# Reading a nanobody interface, substitution by substitution

The target is a response regulator receiver from Thauera, possibly one domain of a larger protein.

Target sequence: MRILIVDDDPFAGQVAAAILEELGHDTMLCENAPDAAAQLGEGGNVDLIVCDMNMPLISGIELFRELRAQDCRIPFVLLSGDDAAGLLAAEPGLDACVLKDGDLDNNLARAVERIARVRAA

Starting nanobody: QVQLVESGGGLVQAGGSLKVSCAASGRIFRTYNFAWFRQAPGKEREFVSGILYDGDTYYADSVKGRFTISRDNTKNTVSLQMDSLKPEDTAVYYCAAKSVLAGATLNLDSMQYWGQGTQVTVSS

Predicted starting complex, target first:
């Protein structure tokens, strides 16, 4: 898949990119929500969005809501430092909410591979 | 939904200056591109100026060097400073908005949201 990664911390974005590229996906990085929206508006055939919750000015969940308001249906995985279950309960339209902890590589890989299988079916 | 409210229109002498402003409601202002259009009596609505989410600006040839568009991402406002005004600038000025997700083209047919307009009248 072509995966857009959105994280205001370039190091955290590169870590997520490395995890997903090891699984055979192509990644693109954006450091904020407006730049991510602009990338999506260019029609670059993005298959999945992986977005950090905590970003300055526009949060990951606010970006998700704007995307859905504009009829963008690209699958969306939210990364959170805490309360991933609570965030998913508050926004059940998310395709996943993945906890950013010491097991991020396994948690993110499981979520993304599940989404990849659903799209292939 | 984006709601747009223009203000600052009025009567001004030729050669004078006027600033029109557009207040946008919504906490995602930063993911929108904006433009000013104008419509003179008996004419079609025409592009005046545009500003993208990243600050890039565009101007119609008839207003280059006289008009300056700006945006304030903390106040959620877009402004058009109009200097060296001419009677030909007399029109209703409309603020328009388009999601960045819908692309960067700021023509009449591509804009998603419109204000009700503000009258600018330039007397000789």
């Amino acid at each position: 898949m072509r995966i857009l990664i959105v994280d205001d911390d370039p190091f955290a974005g590169q870590v997520a990119a490395a995890i997903l590229e090891e699984l055979g996906h192509d990644t693109m990085l954006c450091e904020n929500a407006p730049d991510a929206a602009a990338q999506l508006g260019e029609g670059g055939n993005v298959d999945l969005i992986v977005c950090d919750m905590n970003m300055p000015l526009i949060s990951g969940i606010e970006l998700f809501r704007e995307l859905r308001a504009q009829d963008c249906r690209i699958p969306f995985v939210l990364l959170s430092g805490d309360d991933a279950a609570g965030l998913l309960a508050a926004e059940p339209g998310l395709d996943a909410c993945v906890l950013k902890d010491g097991d991020l590589d396994n948690n993110l890989a499981r979520a993304v591979e599940r989404i990849a299988r659903v799209r292939a079916a | 939904q984006v709601q747009l409210v223009e203000s600052g229109g009025g009567l001004v002498q030729a050669g004078g200056s006027l600033k029109v402003s557009c207040a946008a409601s919504g906490r995602i202002f930063r993911t929108y591109n904006f433009a000013w259009f104008r419509q003179a009596p008996g004419k079609e609505r025409e592009f005046v100026s545009g500003i993208l989410y990243d600050g890039d600006t565009y101007y119609a040839d008839s207003v280059k060097g006289r008009f300056t568009i700006s945006r304030d991402n903390t106040k959620n406002t877009v402004s058009l400073q109009m200097d060296s005004l001419k009677p030909e600038d007399t029109a209703v000025y409309y603020c328009a908005a388009k999601s960045v997700l819908a692309g960067a083209t700021l023509n009449l047919d591509s804009m998603q949201y419109w204000g009700q307009g503000t009258q600018v009248t330039v007397s000789s």

The site spans helical residues A33, P34, D35, A37, A38, L40, G41, E62, E66, L67 and Q70, plus loop residues L57 and I58. All structures and outcomes here come from computed models, not measurements.

Each candidate is built on the best design so far and compared with it. Substitutions are always in the nanobody, which is numbered sequentially rather than by an antibody scheme.

## S99H

Is binding lower or higher after S99H?

Prediction: Much lower.

In CDR3, S99 rests against the target's Q70. With histidine, the model cannot place the nanobody reliably. The larger ring may be hard to accommodate in this version of the binder.

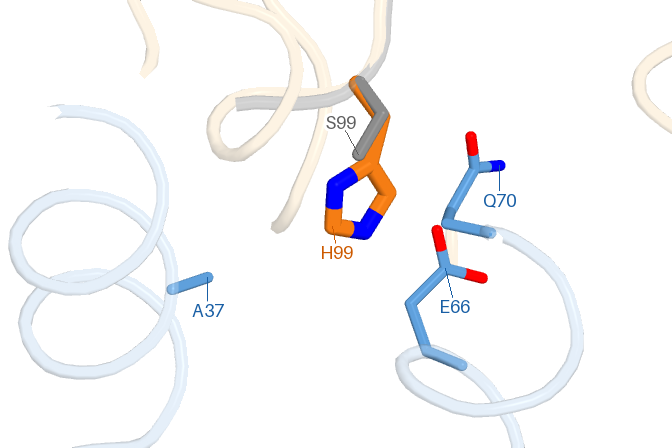
S99H laid onto the earlier pose near target A37, E66 and Q70, with the old side chain gray, the new one orange and target residues blue. In every panel, a dashed line is a polar contact in that particular model; the text goes by what most predictions agree on, which may be fewer bonds.

## I28F

Would I28F give a firmer hold on the target?

Prediction: No, a looser one.

In CDR1, I28 lies against target E66. Phenylalanine reaches E62 as well, but the binder's Y32 stops packing against E66, perhaps a poor trade.

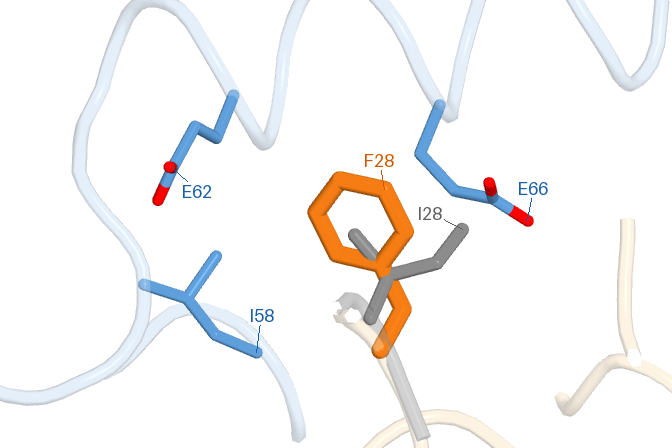
I28F near target I58, E62 and E66.

## I28H, Y53V and G103T

Do I28H, Y53V and G103T make a weaker binder?

Prediction: Yes, far weaker.

No dependable pose emerges. Originally, I28 meets target E66, G103 in CDR3 grazes G41, and Y53 in CDR2 covers P34, D35 and A38, hydrogen-bonding to D35. Valine lacks tyrosine's reach and hydroxyl, a plausible cost, though any of the three could be responsible.

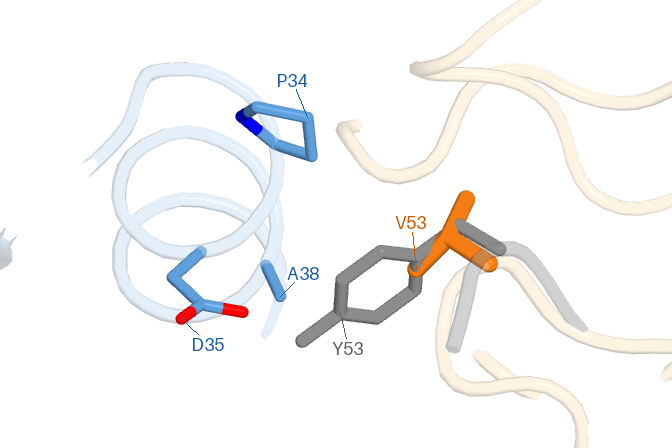
Y53V laid onto the earlier pose near target P34, D35 and A38.

## R27Y and G103L

Do R27Y and G103L hurt binding?

Prediction: Yes, badly.

Tyrosine cannot keep the salt bridge between CDR1's R27 and target E62, and leucine adds bulk where G103 skims target G41. Either might explain why the binder's placement becomes uncertain.

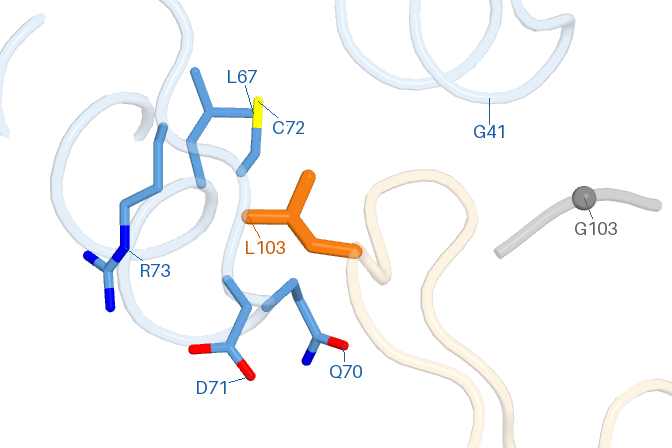
G103L laid onto the earlier pose near target G41, L67 and Q70.

## R30I

Is binding diminished in the R30I variant?

Prediction: No, it is about the same.

R30 in CDR1 leans on target L57 and I58. Isoleucine keeps both and adds P34, so this greasy patch apparently needs no positive charge. The starting design stays in place.

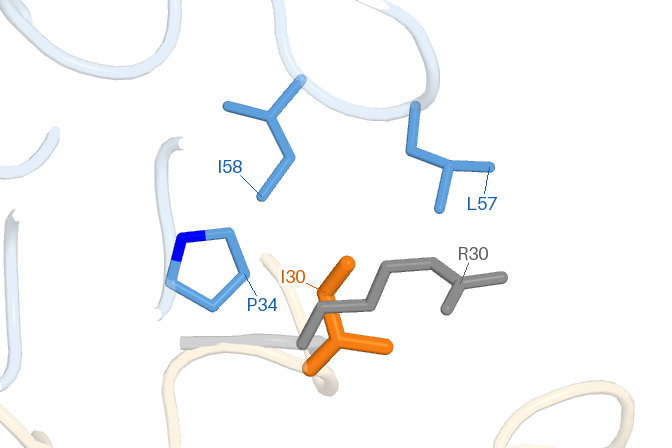
R30I near target P34, L57 and I58.

## R27P, Y32D and L101R

Is binding lower or higher after R27P, Y32D and L101R?

Prediction: Far lower.

The model finds no convincing arrangement, and there are three suspects. Proline removes the salt bridge to target E62. Aspartate brings negative charge toward E66, replacing a CDR1 tyrosine that hydrogen-bonds to E66 and Q70. Arginine puts a charge where CDR3's L101 nestles among target A37, L40, L67 and Q70.

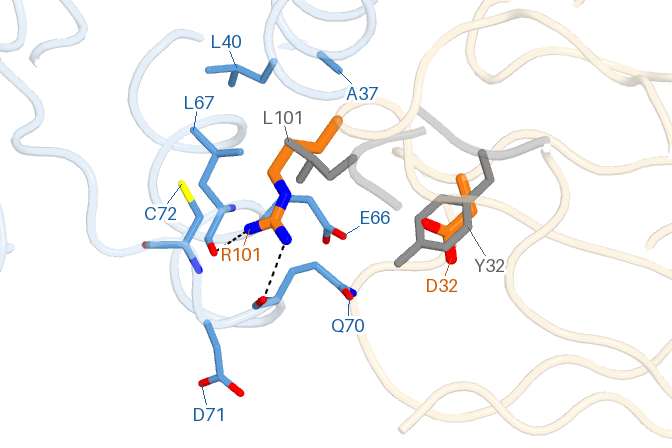
L101R and Y32D near target A37, L40, E66, L67 and Q70.

## S99Q and V100F

Would S99Q and V100F tighten the grip?

Prediction: No, they loosen it greatly.

S99 touches target Q70, while V100 sits on A37 and A38. Both replacements are larger and may crowd CDR3 against the helices, but there is no trustworthy pose to confirm this.

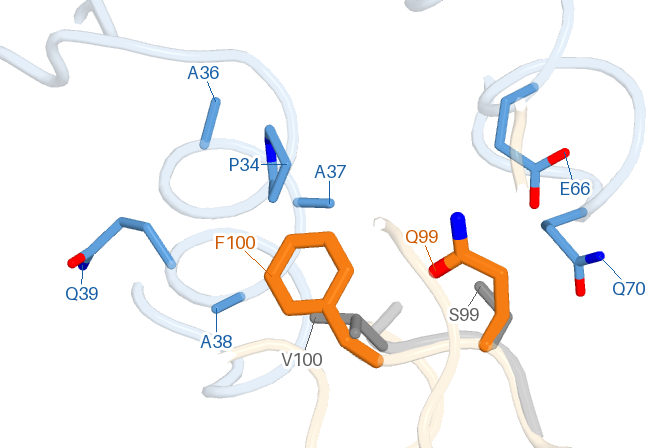
V100F and S99Q laid onto the earlier pose near target A37, A38, E66 and Q70.

## I28F, R30I and A102Y

Do I28F, R30I and A102Y make a weaker binder?

Prediction: No, a stronger one.

F28 now spans target I58, E62 and E66, while I30 covers P34, L57 and I58. In CDR3, A102 has no lasting contact, but tyrosine lies against target Q70 and hydrogen-bonds to its backbone. The binder's Y32 loses its packing on E66, and S99 eases away from Q70.

Neither CDR1 substitution helps alone, so the gain may come from Y102 or from the combination. All three carry forward.

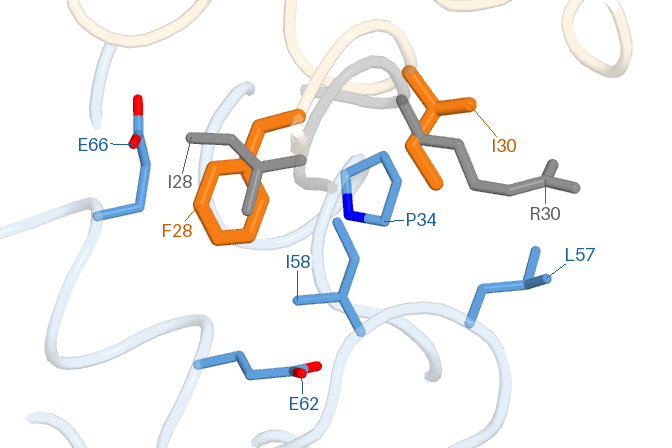
R30I and I28F near target P34, L57, I58, E62 and E66.

## L52N and Y102L

Do L52N and Y102L hurt binding?

Prediction: No, it is essentially unchanged.

Position 52 in CDR2 makes no stable contact with either side chain. L102 gives up the backbone hydrogen bond and only brushes target Q70, suggesting that the bond is dispensable. Neither substitution is kept.

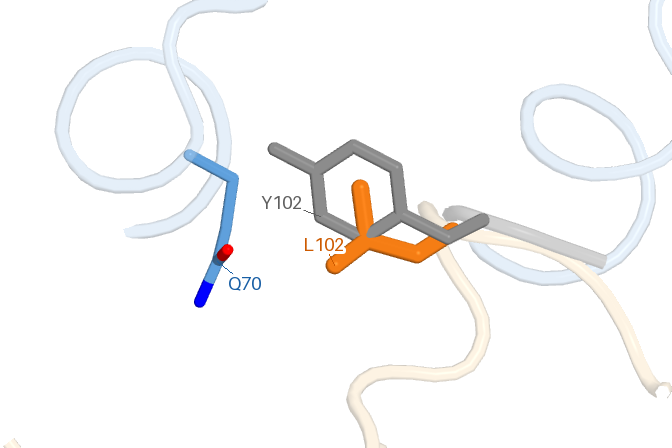
Y102L near target Q70.

## R27N, S99L and V100K

Is binding diminished with R27N, S99L and V100K?

Prediction: Yes, sharply.

Asparagine removes the charge paired with target E62, leucine enlarges a residue beside Q70, and lysine brings charge to the nonpolar A37 and A38. The resulting pose is too uncertain to apportion blame.

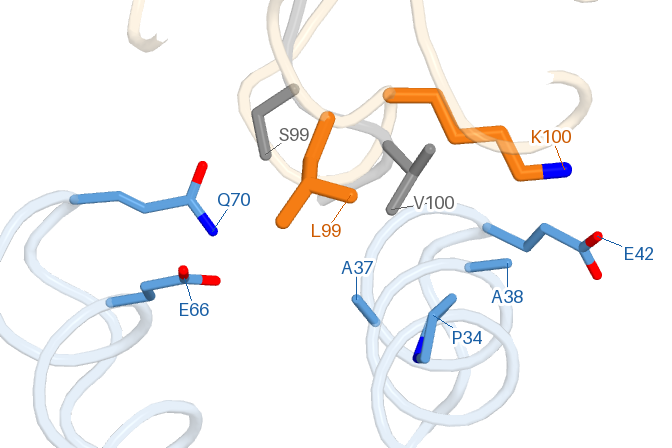
V100K and S99L near target A37, A38, E66 and Q70.

## Y102F

Is binding lower or higher after Y102F?

Prediction: Neither; essentially the same.

Phenylalanine still lies against target Q70 but has no hydroxyl to bond with its backbone. That bond again looks optional. Tyrosine stays.

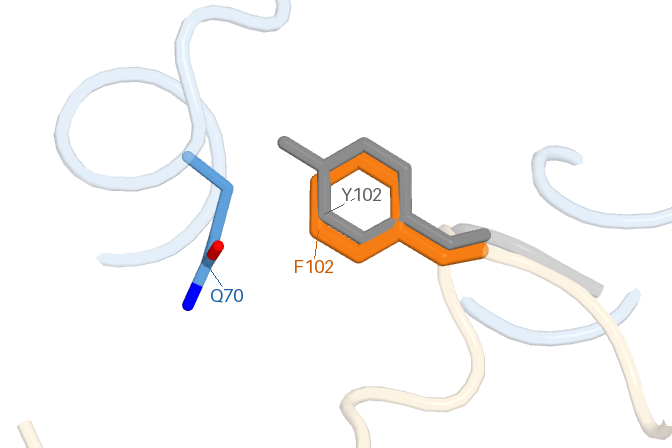
Y102F near target Q70.

## S99H, alongside F28, I30 and Y102

Would S99H give this design a firmer hold?

Prediction: Yes, firmer.

Here S99 only grazes target Q70. Histidine packs against both E66 and Q70 and hydrogen-bonds to E66, although the binder's L101 loses touch with A37. A ring that can donate a hydrogen bond suits this acidic spot.

The same substitution is heavily penalized in the starting design, so its value seems to depend on the surrounding residues. H99 joins the best design so far.

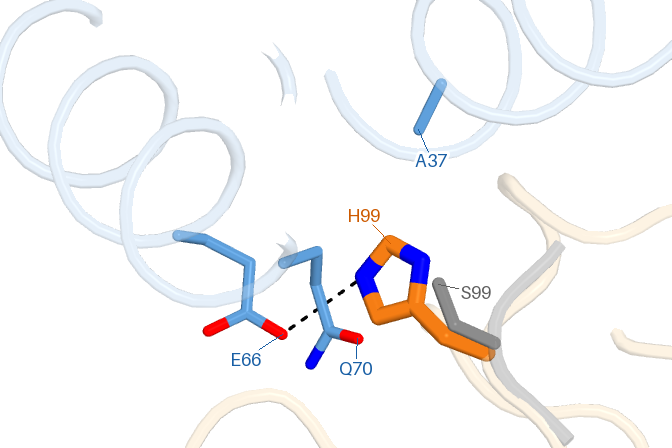
S99H near target A37, E66 and Q70.

## Y102L

Does Y102L make a weaker binder?

Prediction: Not weaker, just equivalent.

Y102 now hydrogen-bonds to both the backbone and side chain of target Q70, which leucine hardly reaches. A new hydrogen bond from the binder's T31 to target E66 may compensate. Y102 is retained.

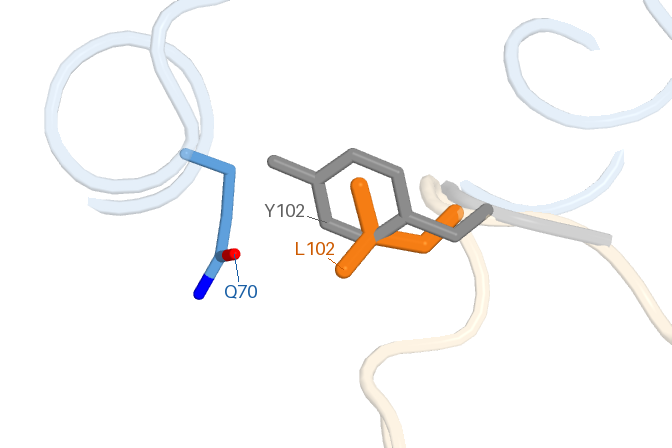
Y102L near target Q70.

## V100I

Does V100I hurt binding?

Prediction: Yes, it does.

Isoleucine keeps valine's contacts with target A37 and A38 and extends to P34, while the binder's T31 loses its own contact with P34. The extra carbon may simply displace a neighbor.

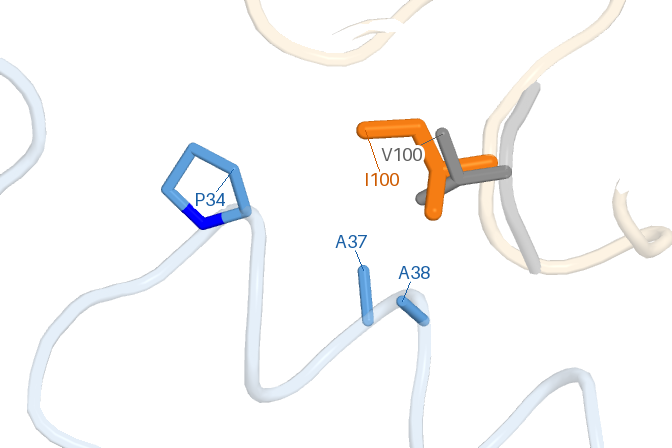
V100I near target P34, A37 and A38.

## T31L and L108P

Is binding diminished with T31L and L108P?

Prediction: No, it is enhanced.

T31 in CDR1 rests on target P34 alone, whereas the longer, greasier leucine also reaches I58 and E66. The binder's L101 regains A37, though Y32 loses its hydrogen bond to Q70 and Y102 no longer packs there.

Position 108 in CDR3 stays off the target before and after. L31 is the more obvious explanation, but proline could help by shaping the loop. Both carry forward.

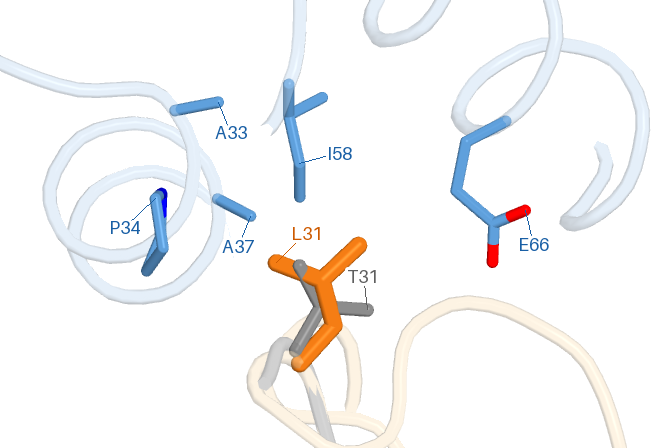
T31L near target P34, I58 and E66.

## F28M and H99S

Is binding lower or higher after F28M and H99S?

Prediction: Lower.

M28 keeps only target I58, giving up E62 and E66. S99 still touches Q70 but loses histidine's packing and hydrogen bond at E66. The binder's Y32 gains hydrogen bonds to E66 and Q70, and its Q112 gains one to Q70, yet these apparently cannot make up for losing the two rings.

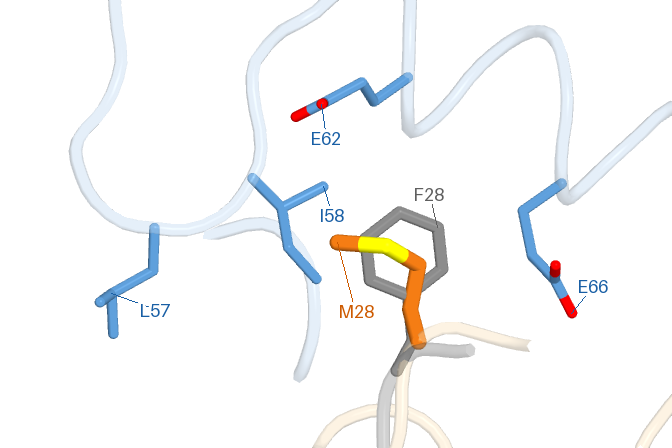
F28M near target I58, E62 and E66.

## L52Y and S110A

Would L52Y and S110A strengthen the hold?

Prediction: No, it stays about as firm.

Neither position 52 in CDR2 nor position 110 in CDR3 engages the target consistently, before or after. The pair is not kept.

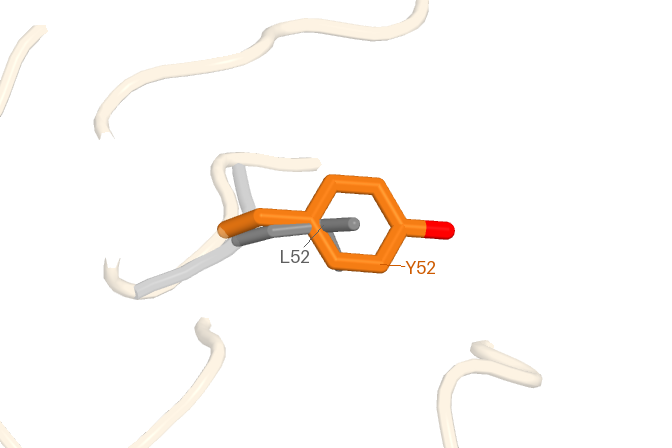
L52Y, with no target residue close enough to draw.

## L52Y

Does L52Y alone make a weaker binder?

Prediction: No, an equivalent one.

Like leucine, tyrosine finds no lasting partner on the target, which probably explains the indifference. L52 stays.

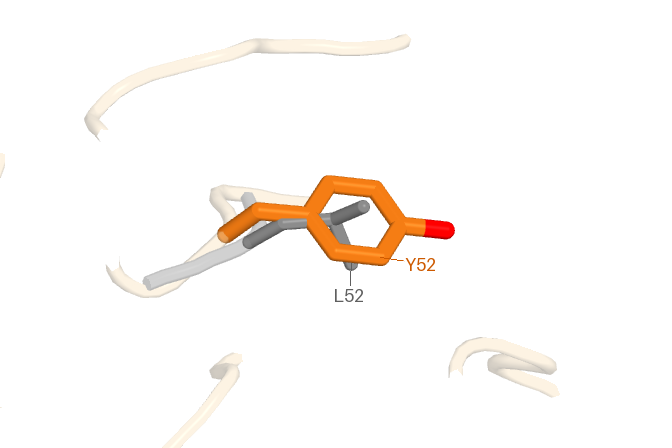
L52Y on its own, with no target residue within drawing range.

## The resulting design

The best design overall carries I28F, R30I, T31L, S99H, A102Y and L108P. It is predicted to bind far better than the starting nanobody, and its interface is modeled with confidence.

Final sequence: QVQLVESGGGLVQAGGSLKVSCAASGRFFILYNFAWFRQAPGKEREFVSGILYDGDTYYADSVKGRFTISRDNTKNTVSLQMDSLKPEDTAVYYCAAKHVLYGATLNPDSMQYWGQGTQVTVSS

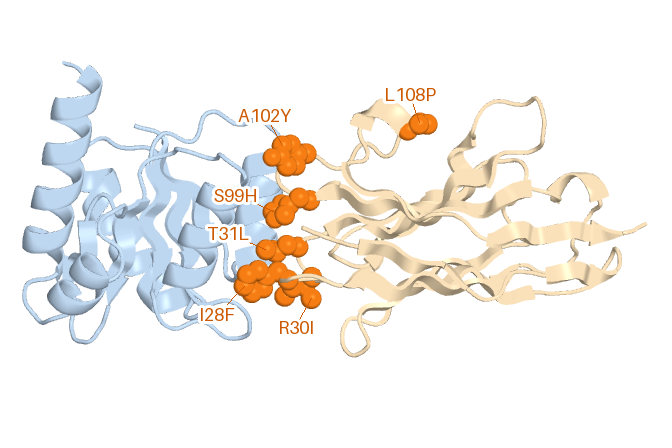
The whole final complex, with the target pale blue, the binder pale orange and side chains that differ from the start as orange spheres.

## What this target wants

The predictions favor a hydrophobic CDR1 face, with F28, I30 and L31 together covering target P34, L57 and I58 and reaching E62 and E66. In CDR2, Y53 lays its ring across target P34, D35 and A38 and hydrogen-bonds to D35.

In CDR3, they favor compact V100 on target A37 and A38, and nonpolar L101 among A37, L40, L67 and Q70. H99 supplies a ring and a hydrogen bond at target E66, but helps only in the design that already has F28, I30 and Y102. Position 102 accepts tyrosine, phenylalanine or leucine, and position 52 is similarly forgiving.

The predictions argue against enlarging V100. They also suggest caution about charge at binder positions 100 and 101, aspartate at 32, bulk at 103 and replacing R27 or Y53, although those changes appear only in combinations. Above all, judge a side chain with its neighbors, since an added contact here can cost an existing one.